Residue replacements in a minibinder against a bacterial VapC family toxin

The target was a bacterial VapC family toxin of a type II toxin-antitoxin system.

Target sequence: MSLTFDTGALIGLERRRHAIRKVFVTAIENDVPIVVPTVVIAEWWRRGAHEKERAAILRSVRVEALGVHTARLAGIAVGLVPGAGTIDAIVMASAALRGDTVYTSDLDDLARLRDRVPEFAAVQVLPA

Starting binder sequence: MLKVEVLRAYIRRFRRNRRYRRELEELERRAEELKERVRREGEEENREEFEEILEALERLLRKAGASRSEIAFLVAIIRA

The predicted pose of the binder on its target:
């Protein structure tokens, strides 16, 4: 079992929102991997005062580089779902390939992908 | 605070497993009814049923071969 965090989940963790912080700490305590795709890091990481805290979070997660299999599945998803974001599709494709639960601040966008892309139907999405 | 929605989400996740599907569907129905009772009556009078559903889920996951780490995480998150 592993979890996937998207950008909204990482921002919520940064802002110390209680629910996602509890998930984060509990996963670490129980040796449940938290996976973050590299494209999420590209969306999340900015130069500035928060870099030390972001670096600490980054050390606690498993970073997943975008592979061709995940990229192709994300591309299929974007083609099937008008208006879907490419990063959202990559997050869902990454999670689908591992059977992860996805924590997100935007359930509607990810649920739309889940409901319309057959390969994503089994992906559980929960609010961050 | 009873995390009935988190409990329901994890029951639904494991219901897709063909093994124990009927038992998980029963737990899903109980959790749905619990959601409505908590909304109407509050959490205190419904805490025992919440714990019973969670314990039944834990037993089914052990029988289905879920790891100790997986079960410990789920129980901790659902109990908060």
């Amino acid at each position: 079992m592993s979890l996937t965090f998207d950008t909204g989940a990482l921002i919520g963790l940064e802002r110390r929102r209680h629910a996602i912080r509890k998930v984060f700490v509990t996963a670490i305590e129980n040796d449940v991997p938290i996976v973050v795709p590299t494209v999420v890091i590209a969306e999340w990481w900015r130069r500035g005062a928060h870099e030390k805290e972001r670096a600490a979070i980054l050390r606690s997660v498993r970073v997943e580089a975008l592979g061709v299999h995940t990229a192709r599945l994300a591309g299929i998803a974007v083609g099937l779902v008008p208006g879907a974001g490419t990063i959202d599709a990559i997050v869902m494709a990454s999670a689908a390939l591992r059977g992860d639960t996805v924590y997100t601040s935007d359930l509607d966008d990810l649920a739309r992908l889940r409901d319309r892309v057959p390969e994503f139907a089994a992906v559980q999405v929960l609010p961050a | 605070m009873l995390k009935v929605e988190v409990l329901r989400a994890y029951i639904r996740r494991f219901r897709r497993n063909r093994r124990y599907r009927r038992e998980l569907e029963e737990l899903e129905r109980r959790a749905e009814e619990l959601k409505e009772r908590v909304r109407r009556e509050g959490e205190e009078e419904n805490r025992e049923e919440f714990e019973e559903i969670l314990e039944a889920l834990e037993r089914l996951l052990r029988k289905a071969g879920a790891s100790r780490s997986e079960i410990a995480f789920l129980v901790a998150i659902i109990r908060a």

All structures and binding outcomes described here were computed, and no affinity measurements support them.

The first design replaced binder Ser69 with Thr and Phe73 with Lys. Computationally, it compared unfavorably with the starting binder, which remained the reference. Both positions lay in helix 4, where Ser69 had grazed target Asn30 and Val32, and Phe73 had packed against target Met1, Leu3, Thr26, Ala27, Asn30 and Val32. No reliable pose emerged. A charge on this largely nonpolar patch was a plausible cause, although the replacements were not tested separately.

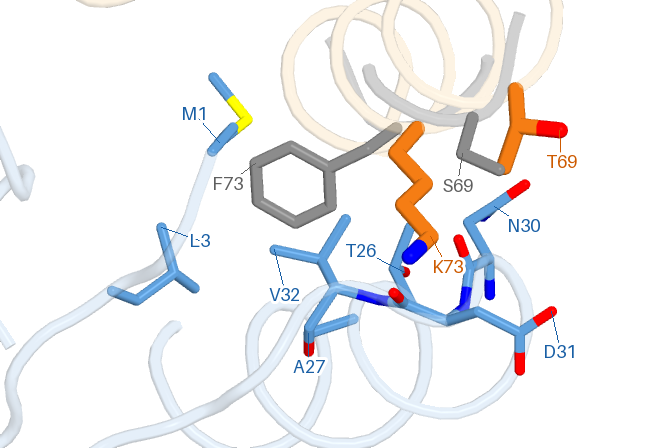
Phe73 to Lys and Ser69 to Thr, laid onto the earlier pose near target Met1, Leu3, Thr26, Asn30 and Val32, with old side chains gray, new ones orange and target residues blue. Only one of the repeated predictions is pictured each time, with dashes for its possible hydrogen bonds; the discussion ignores those that don't recur across predictions.

For Ala72 to Gly with Ala76 to Gly, both in helix 4, the predicted binding outlook was positive, and this design became the reference. Position 72 still brushed target Asn30, while position 76 added a faint contact with target Lys22 to that with Thr26. These marginal changes did not explain the gain.

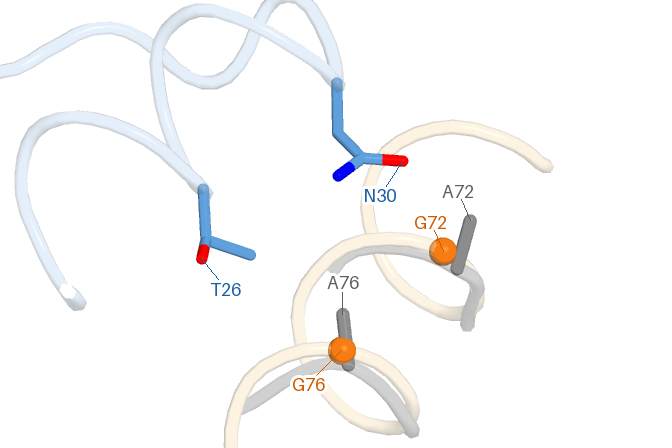
Ala72 to Gly and Ala76 to Gly, with target Thr26 and Asn30.

The binder with Arg16 to Gln and Ser69 to Asp was expected to bind far less avidly than the reference and was discarded. Arg16, in helix 1, had hydrogen bonded to the backbone of target Ala121 and Ala122, and Ser69 to that of target Asn30. The design could not be placed with confidence. Asp normally cannot donate a hydrogen bond as Ser does, but either replacement could have been responsible.

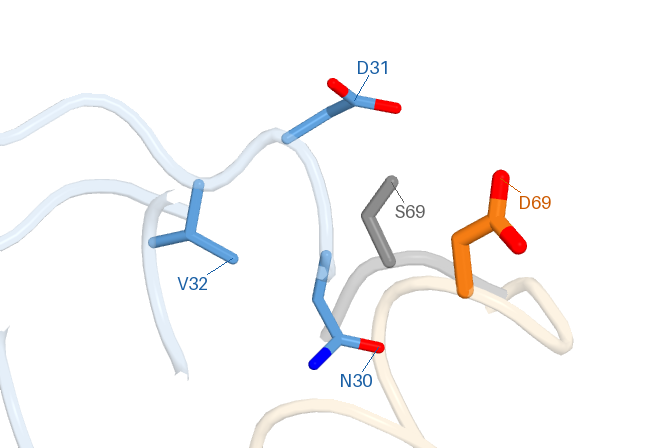
Ser69 to Asp, laid onto the earlier pose beside target Asn30, Asp31 and Val32.

Tyr10 to Trp, in helix 1, gave a binder predicted to be much tighter, and it became the reference. Tyr10 had hydrogen bonded to target Tyr103 and packed against Leu126. Trp gave up the bond but packed against target Met1, Thr101 and Leu126, while binder Ile77 lost its packing with target Lys22. The broader ring probably covered this strand surface well enough to outweigh both losses.

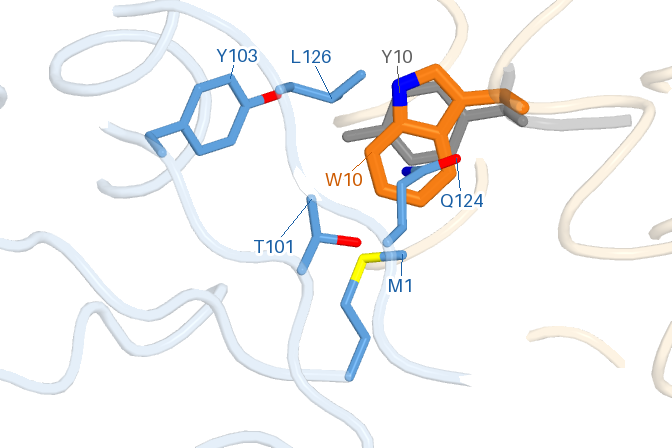
Tyr10 to Trp, with target Met1, Thr101, Tyr103, Gln124 and Leu126.

Arg16 to Met seemed to leave the modelled affinity about where it was, and Arg was retained. Arg16 had packed against target Ala122 and hydrogen bonded to its backbone, whereas Met made no lasting contact. Those interactions with the target loop therefore appeared to contribute little.

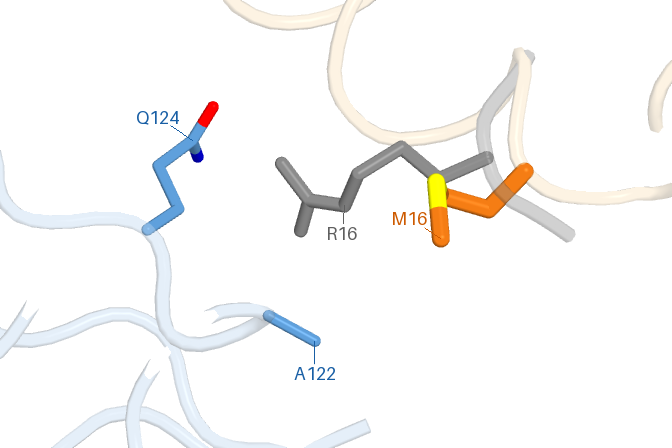
Arg16 to Met, with target Ala122 and Gln124.

In the computation, the binder carrying Phe73 to Leu compared very unfavorably with the reference and was dropped. Leu still packed against target Leu3, Thr26, Ala27 and Val32 but no longer against Met1, Val23 or Asn30, and binder Leu74 also lost its packing with Met1. Nonpolar character alone was apparently insufficient, and the site seemed to need the reach of the aromatic ring.

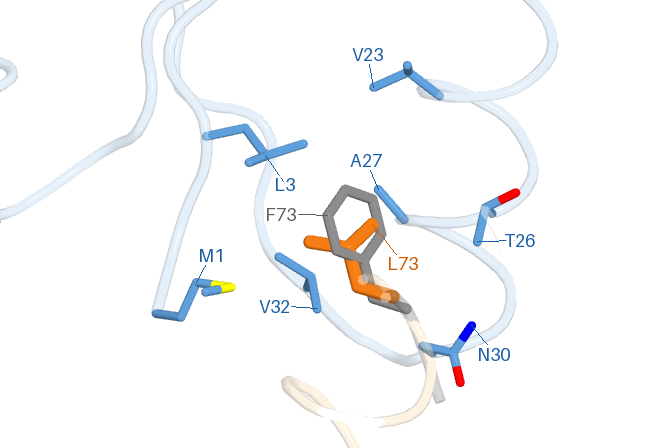
Phe73 to Leu, with target Met1, Leu3, Val23, Thr26, Ala27, Asn30 and Val32.

With Ile77 to Phe, in helix 4, the predicted outlook was strongly negative, and the reference was unchanged. Ile77 had packed against target Thr26, and the Phe design had no dependable pose. The rigid ring may have been too large for the space against the target helix.

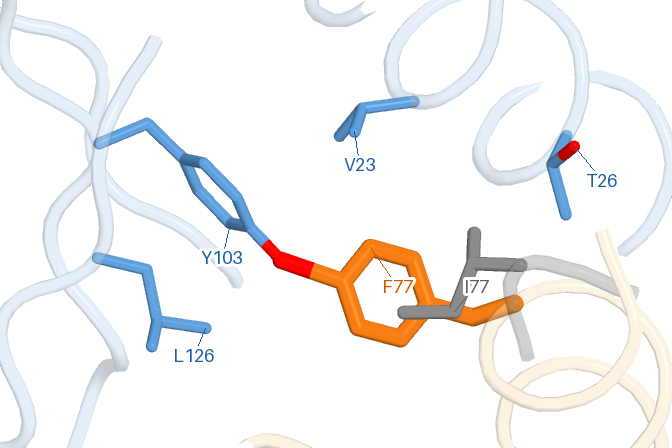
Ile77 to Phe, with target Val23, Thr26, Tyr103 and Leu126.

The binder with Lys3 to Glu was expected to bind less avidly than the reference, so Lys was kept. This loop residue had only skimmed target Lys22. Glu formed no stable contact despite its complementary charge, and binder Leu74 stopped packing against target Met1. Any effect was probably indirect.

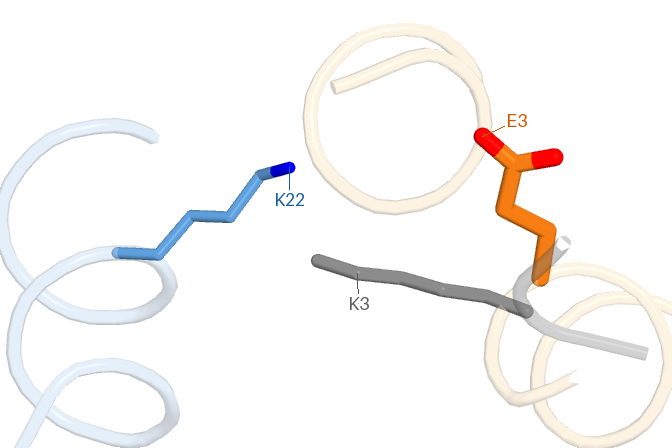
Lys3 to Glu, with target Lys22.

Leu74 to Val, in helix 4, produced a binder modelled as tighter, which became the reference. Leu had packed against target Met1, whereas the shorter Val only grazed it, and binder Arg16 lost its hydrogen bond to the backbone of target Ala122. The diminished contacts did not account for the improvement.

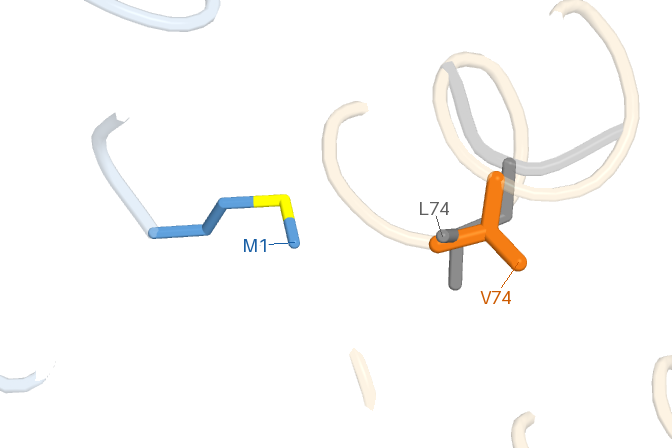
Leu74 to Val, with target Met1.

Ala9 to Ser together with Ile77 to Thr appeared to raise the predicted affinity, and both were carried forward. Ala9, in helix 1, had lightly touched target Gln124 and Leu126, and the new hydroxyl allowed a hydrogen bond to Gln124. Thr77 packed against target Val23 as well as Thr26. Binder Trp10 also gained packing with target Gln124, binder Arg13 a hydrogen bond to it, and binder Phe73 packing with target Tyr103. Both helices may have seated more closely, but neither replacement could be credited alone.

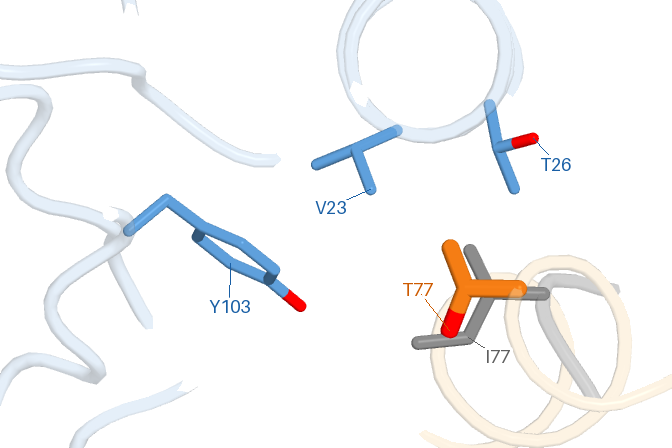
Ile77 to Thr, with target Val23, Thr26 and Tyr103.

Computationally, the binder carrying Arg68 to Lys and Ser69 to Gly bound comparably to the reference, which was retained. Position 68, in helix 4, brushed target Asn30 with either basic side chain. Gly69 lost the hydrogen bond to the Asn30 backbone and only grazed target Asn30 and Val32, suggesting that the bond was dispensable.

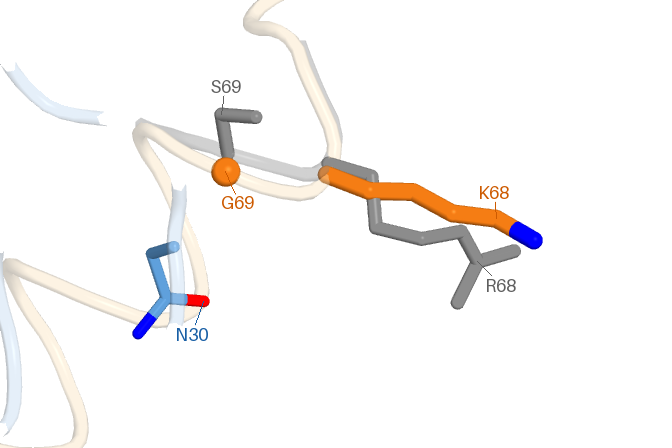
Arg68 to Lys and Ser69 to Gly, with target Asn30.

For Glu52 to Arg combined with Ser69 to Gly, the predicted outlook was neutral, and neither was adopted. Position 52, in helix 3, had no persistent target contact with either charge. Gly69 again gave up the bond to target Asn30 without evident cost.

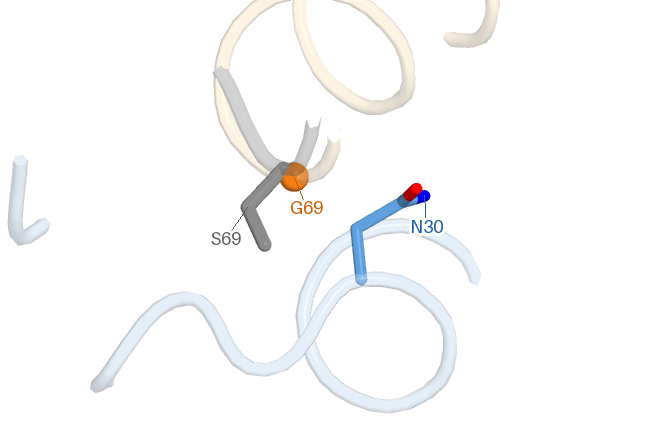
Ser69 to Gly, with target Asn30.

The binder with Glu70 to Lys, in helix 4, was expected to bind far less avidly than the reference and was set aside. Both side chains packed against target Met1, so packing did not explain the difference. One possibility was that Glu complemented the positive amino terminus at Met1, which would repel Lys.

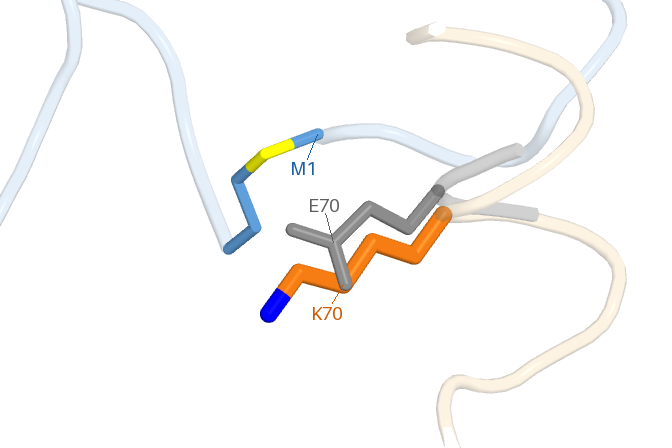
Glu70 to Lys, with target Met1.

Trp10 to Tyr with Ser69 to His yielded a binder predicted to be looser, and the reference stood. Tyr regained the hydrogen bond to target Tyr103 and still packed against Gln124 and Leu126, but not Met1 or Thr101. His69 kept the bond to the target Asn30 backbone and packed against Asn30 and Asp31, while binder Phe73 also gained packing with Asn30. The result agreed with the earlier preference for Trp, although an effect of His could not be excluded.

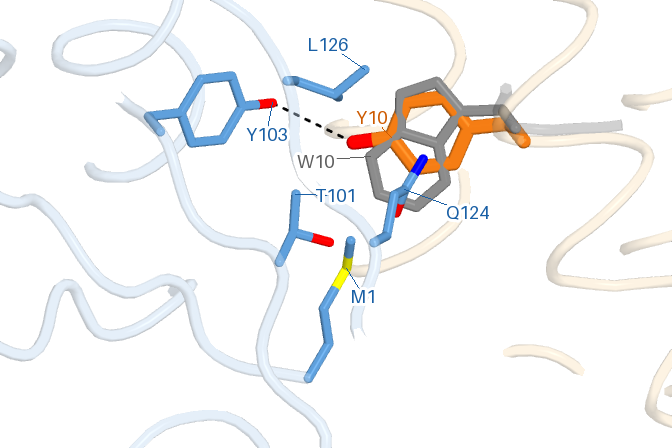
Trp10 to Tyr, with target Met1, Thr101, Tyr103, Gln124 and Leu126.

Lys3 to Glu, applied to the current reference, seemed to leave the computed affinity about unchanged and was not kept. Lys3 had lain near the like charge of target Lys22, but Glu again found no stable partner. Removing that apparent repulsion had brought no predicted benefit on either background.

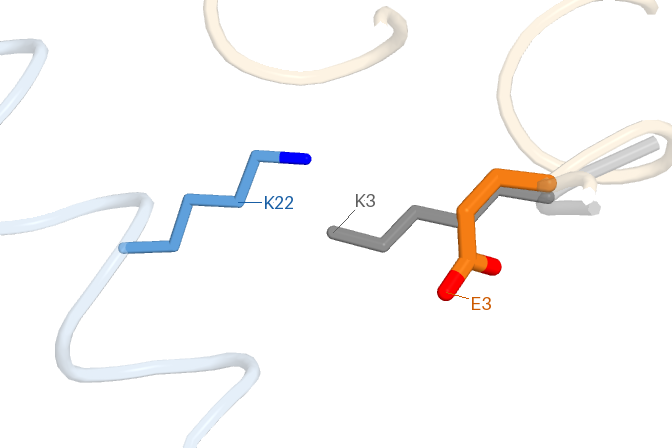
Lys3 to Glu, with target Lys22.

In the computation, the binder carrying Val6 to Asn and Arg13 to Tyr, both in helix 1, compared unfavorably with the reference and was discarded. Asn6 lost a faint contact with target Leu126. Arg13 had hydrogen bonded to target Thr101, Gln124 and the backbone of Gly99, whereas Tyr kept only the packing against Gln124. The bond from binder Ser9 to Gln124 also disappeared. Loss of this polar network was the likelier cause, though it was not isolated.

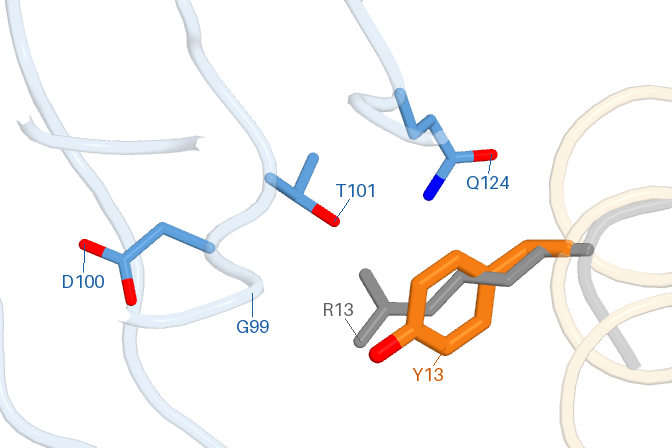
Arg13 to Tyr, with target Gly99, Asp100, Thr101 and Gln124.

For Val74 to Leu, the predicted outlook was negative, and Val was retained. Val had grazed target Met1, while the restored Leu held no steady contact. Val was thus preferred on both backgrounds, perhaps because a compact side chain was more easily accommodated there.

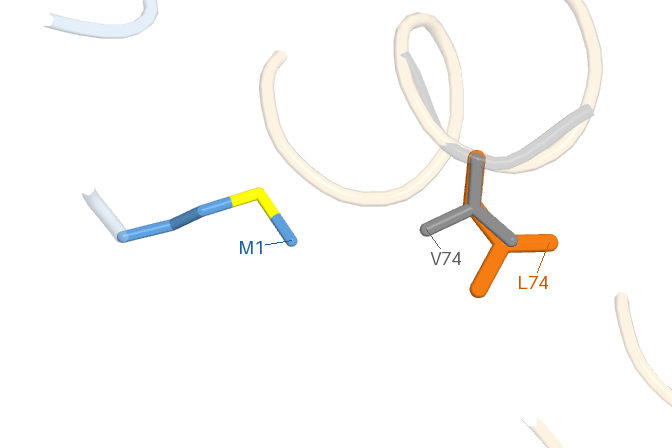
Val74 to Leu, with target Met1.

The binder with Gly76 to Tyr was expected to bind less avidly than the reference and was not adopted. Gly had only brushed target Lys22 and Thr26, whereas Tyr packed against Thr26. Binder Val6 also gained packing with target Leu126, and binder Ser69 with target Asn30. The added contacts did not explain the decline, but the bulky ring may have hindered the close approach of helix 4.

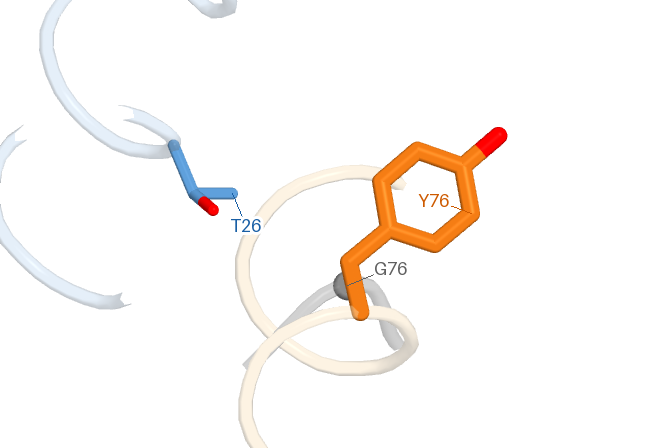
Gly76 to Tyr, with target Thr26.

Glu70 to Arg gave a binder modelled as much looser than the reference, and Glu was kept. Like Glu and Lys, Arg packed against target Met1. The similar outcomes of Lys and Arg pointed to charge as the likely cause.

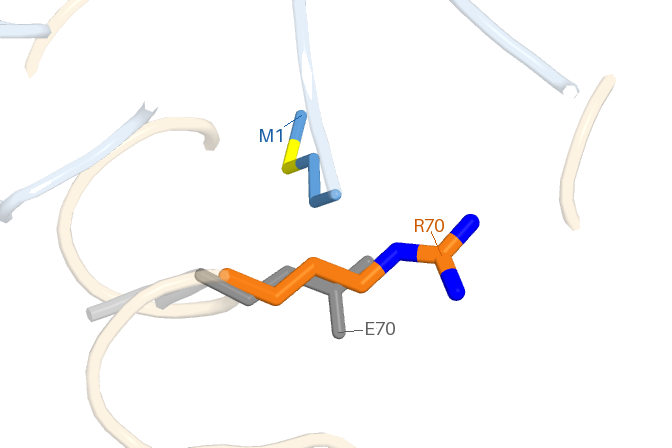
Glu70 to Arg, with target Met1.

The best design overall carried Ala9 to Ser, Tyr10 to Trp, Ala72 to Gly, Leu74 to Val, Ala76 to Gly and Ile77 to Thr. It was predicted to bind far better than the starting binder, and its interface was modelled with confidence.

Final binder sequence: MLKVEVLRSWIRRFRRNRRYRRELEELERRAEELKERVRREGEEENREEFEEILEALERLLRKAGASRSEIGFVVGTIRA

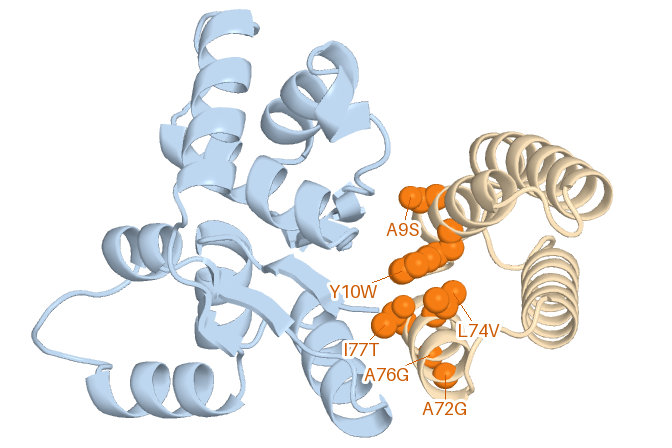
The final complex, with the target pale blue, the binder pale orange and side chains that differ from the start as orange spheres.

The predictions favored an interface carried by a large aromatic residue on each of helices 1 and 4. Binder Trp10 covered target Met1, Thr101, Gln124 and Leu126, and binder Phe73 covered target Met1, Leu3, Val23, Thr26, Ala27, Val32 and Tyr103. Beside Trp10, they favored hydrogen bonding side chains, with binder Arg13 reaching target Gly99, Thr101 and Gln124 and binder Ser9 reaching Gln124. Around Phe73, they favored an acidic Glu70 and compact residues, namely Gly72, Val74, Gly76 and Thr77. The evidence for Ser9, Arg13 and Gly72, and for the choice of Thr at 77, came only from paired replacements.

The predictions argued against a positive charge at binder position 70, a smaller aliphatic side chain at 73, Leu at 74 and aromatic bulk at 76 or 77. Binder positions 16, 52, 68 and 69 tolerated some replacements, although designs containing Thr, Asp or His at 69 all fared worse in the computation, and an acidic residue at position 3 offered no predicted advantage.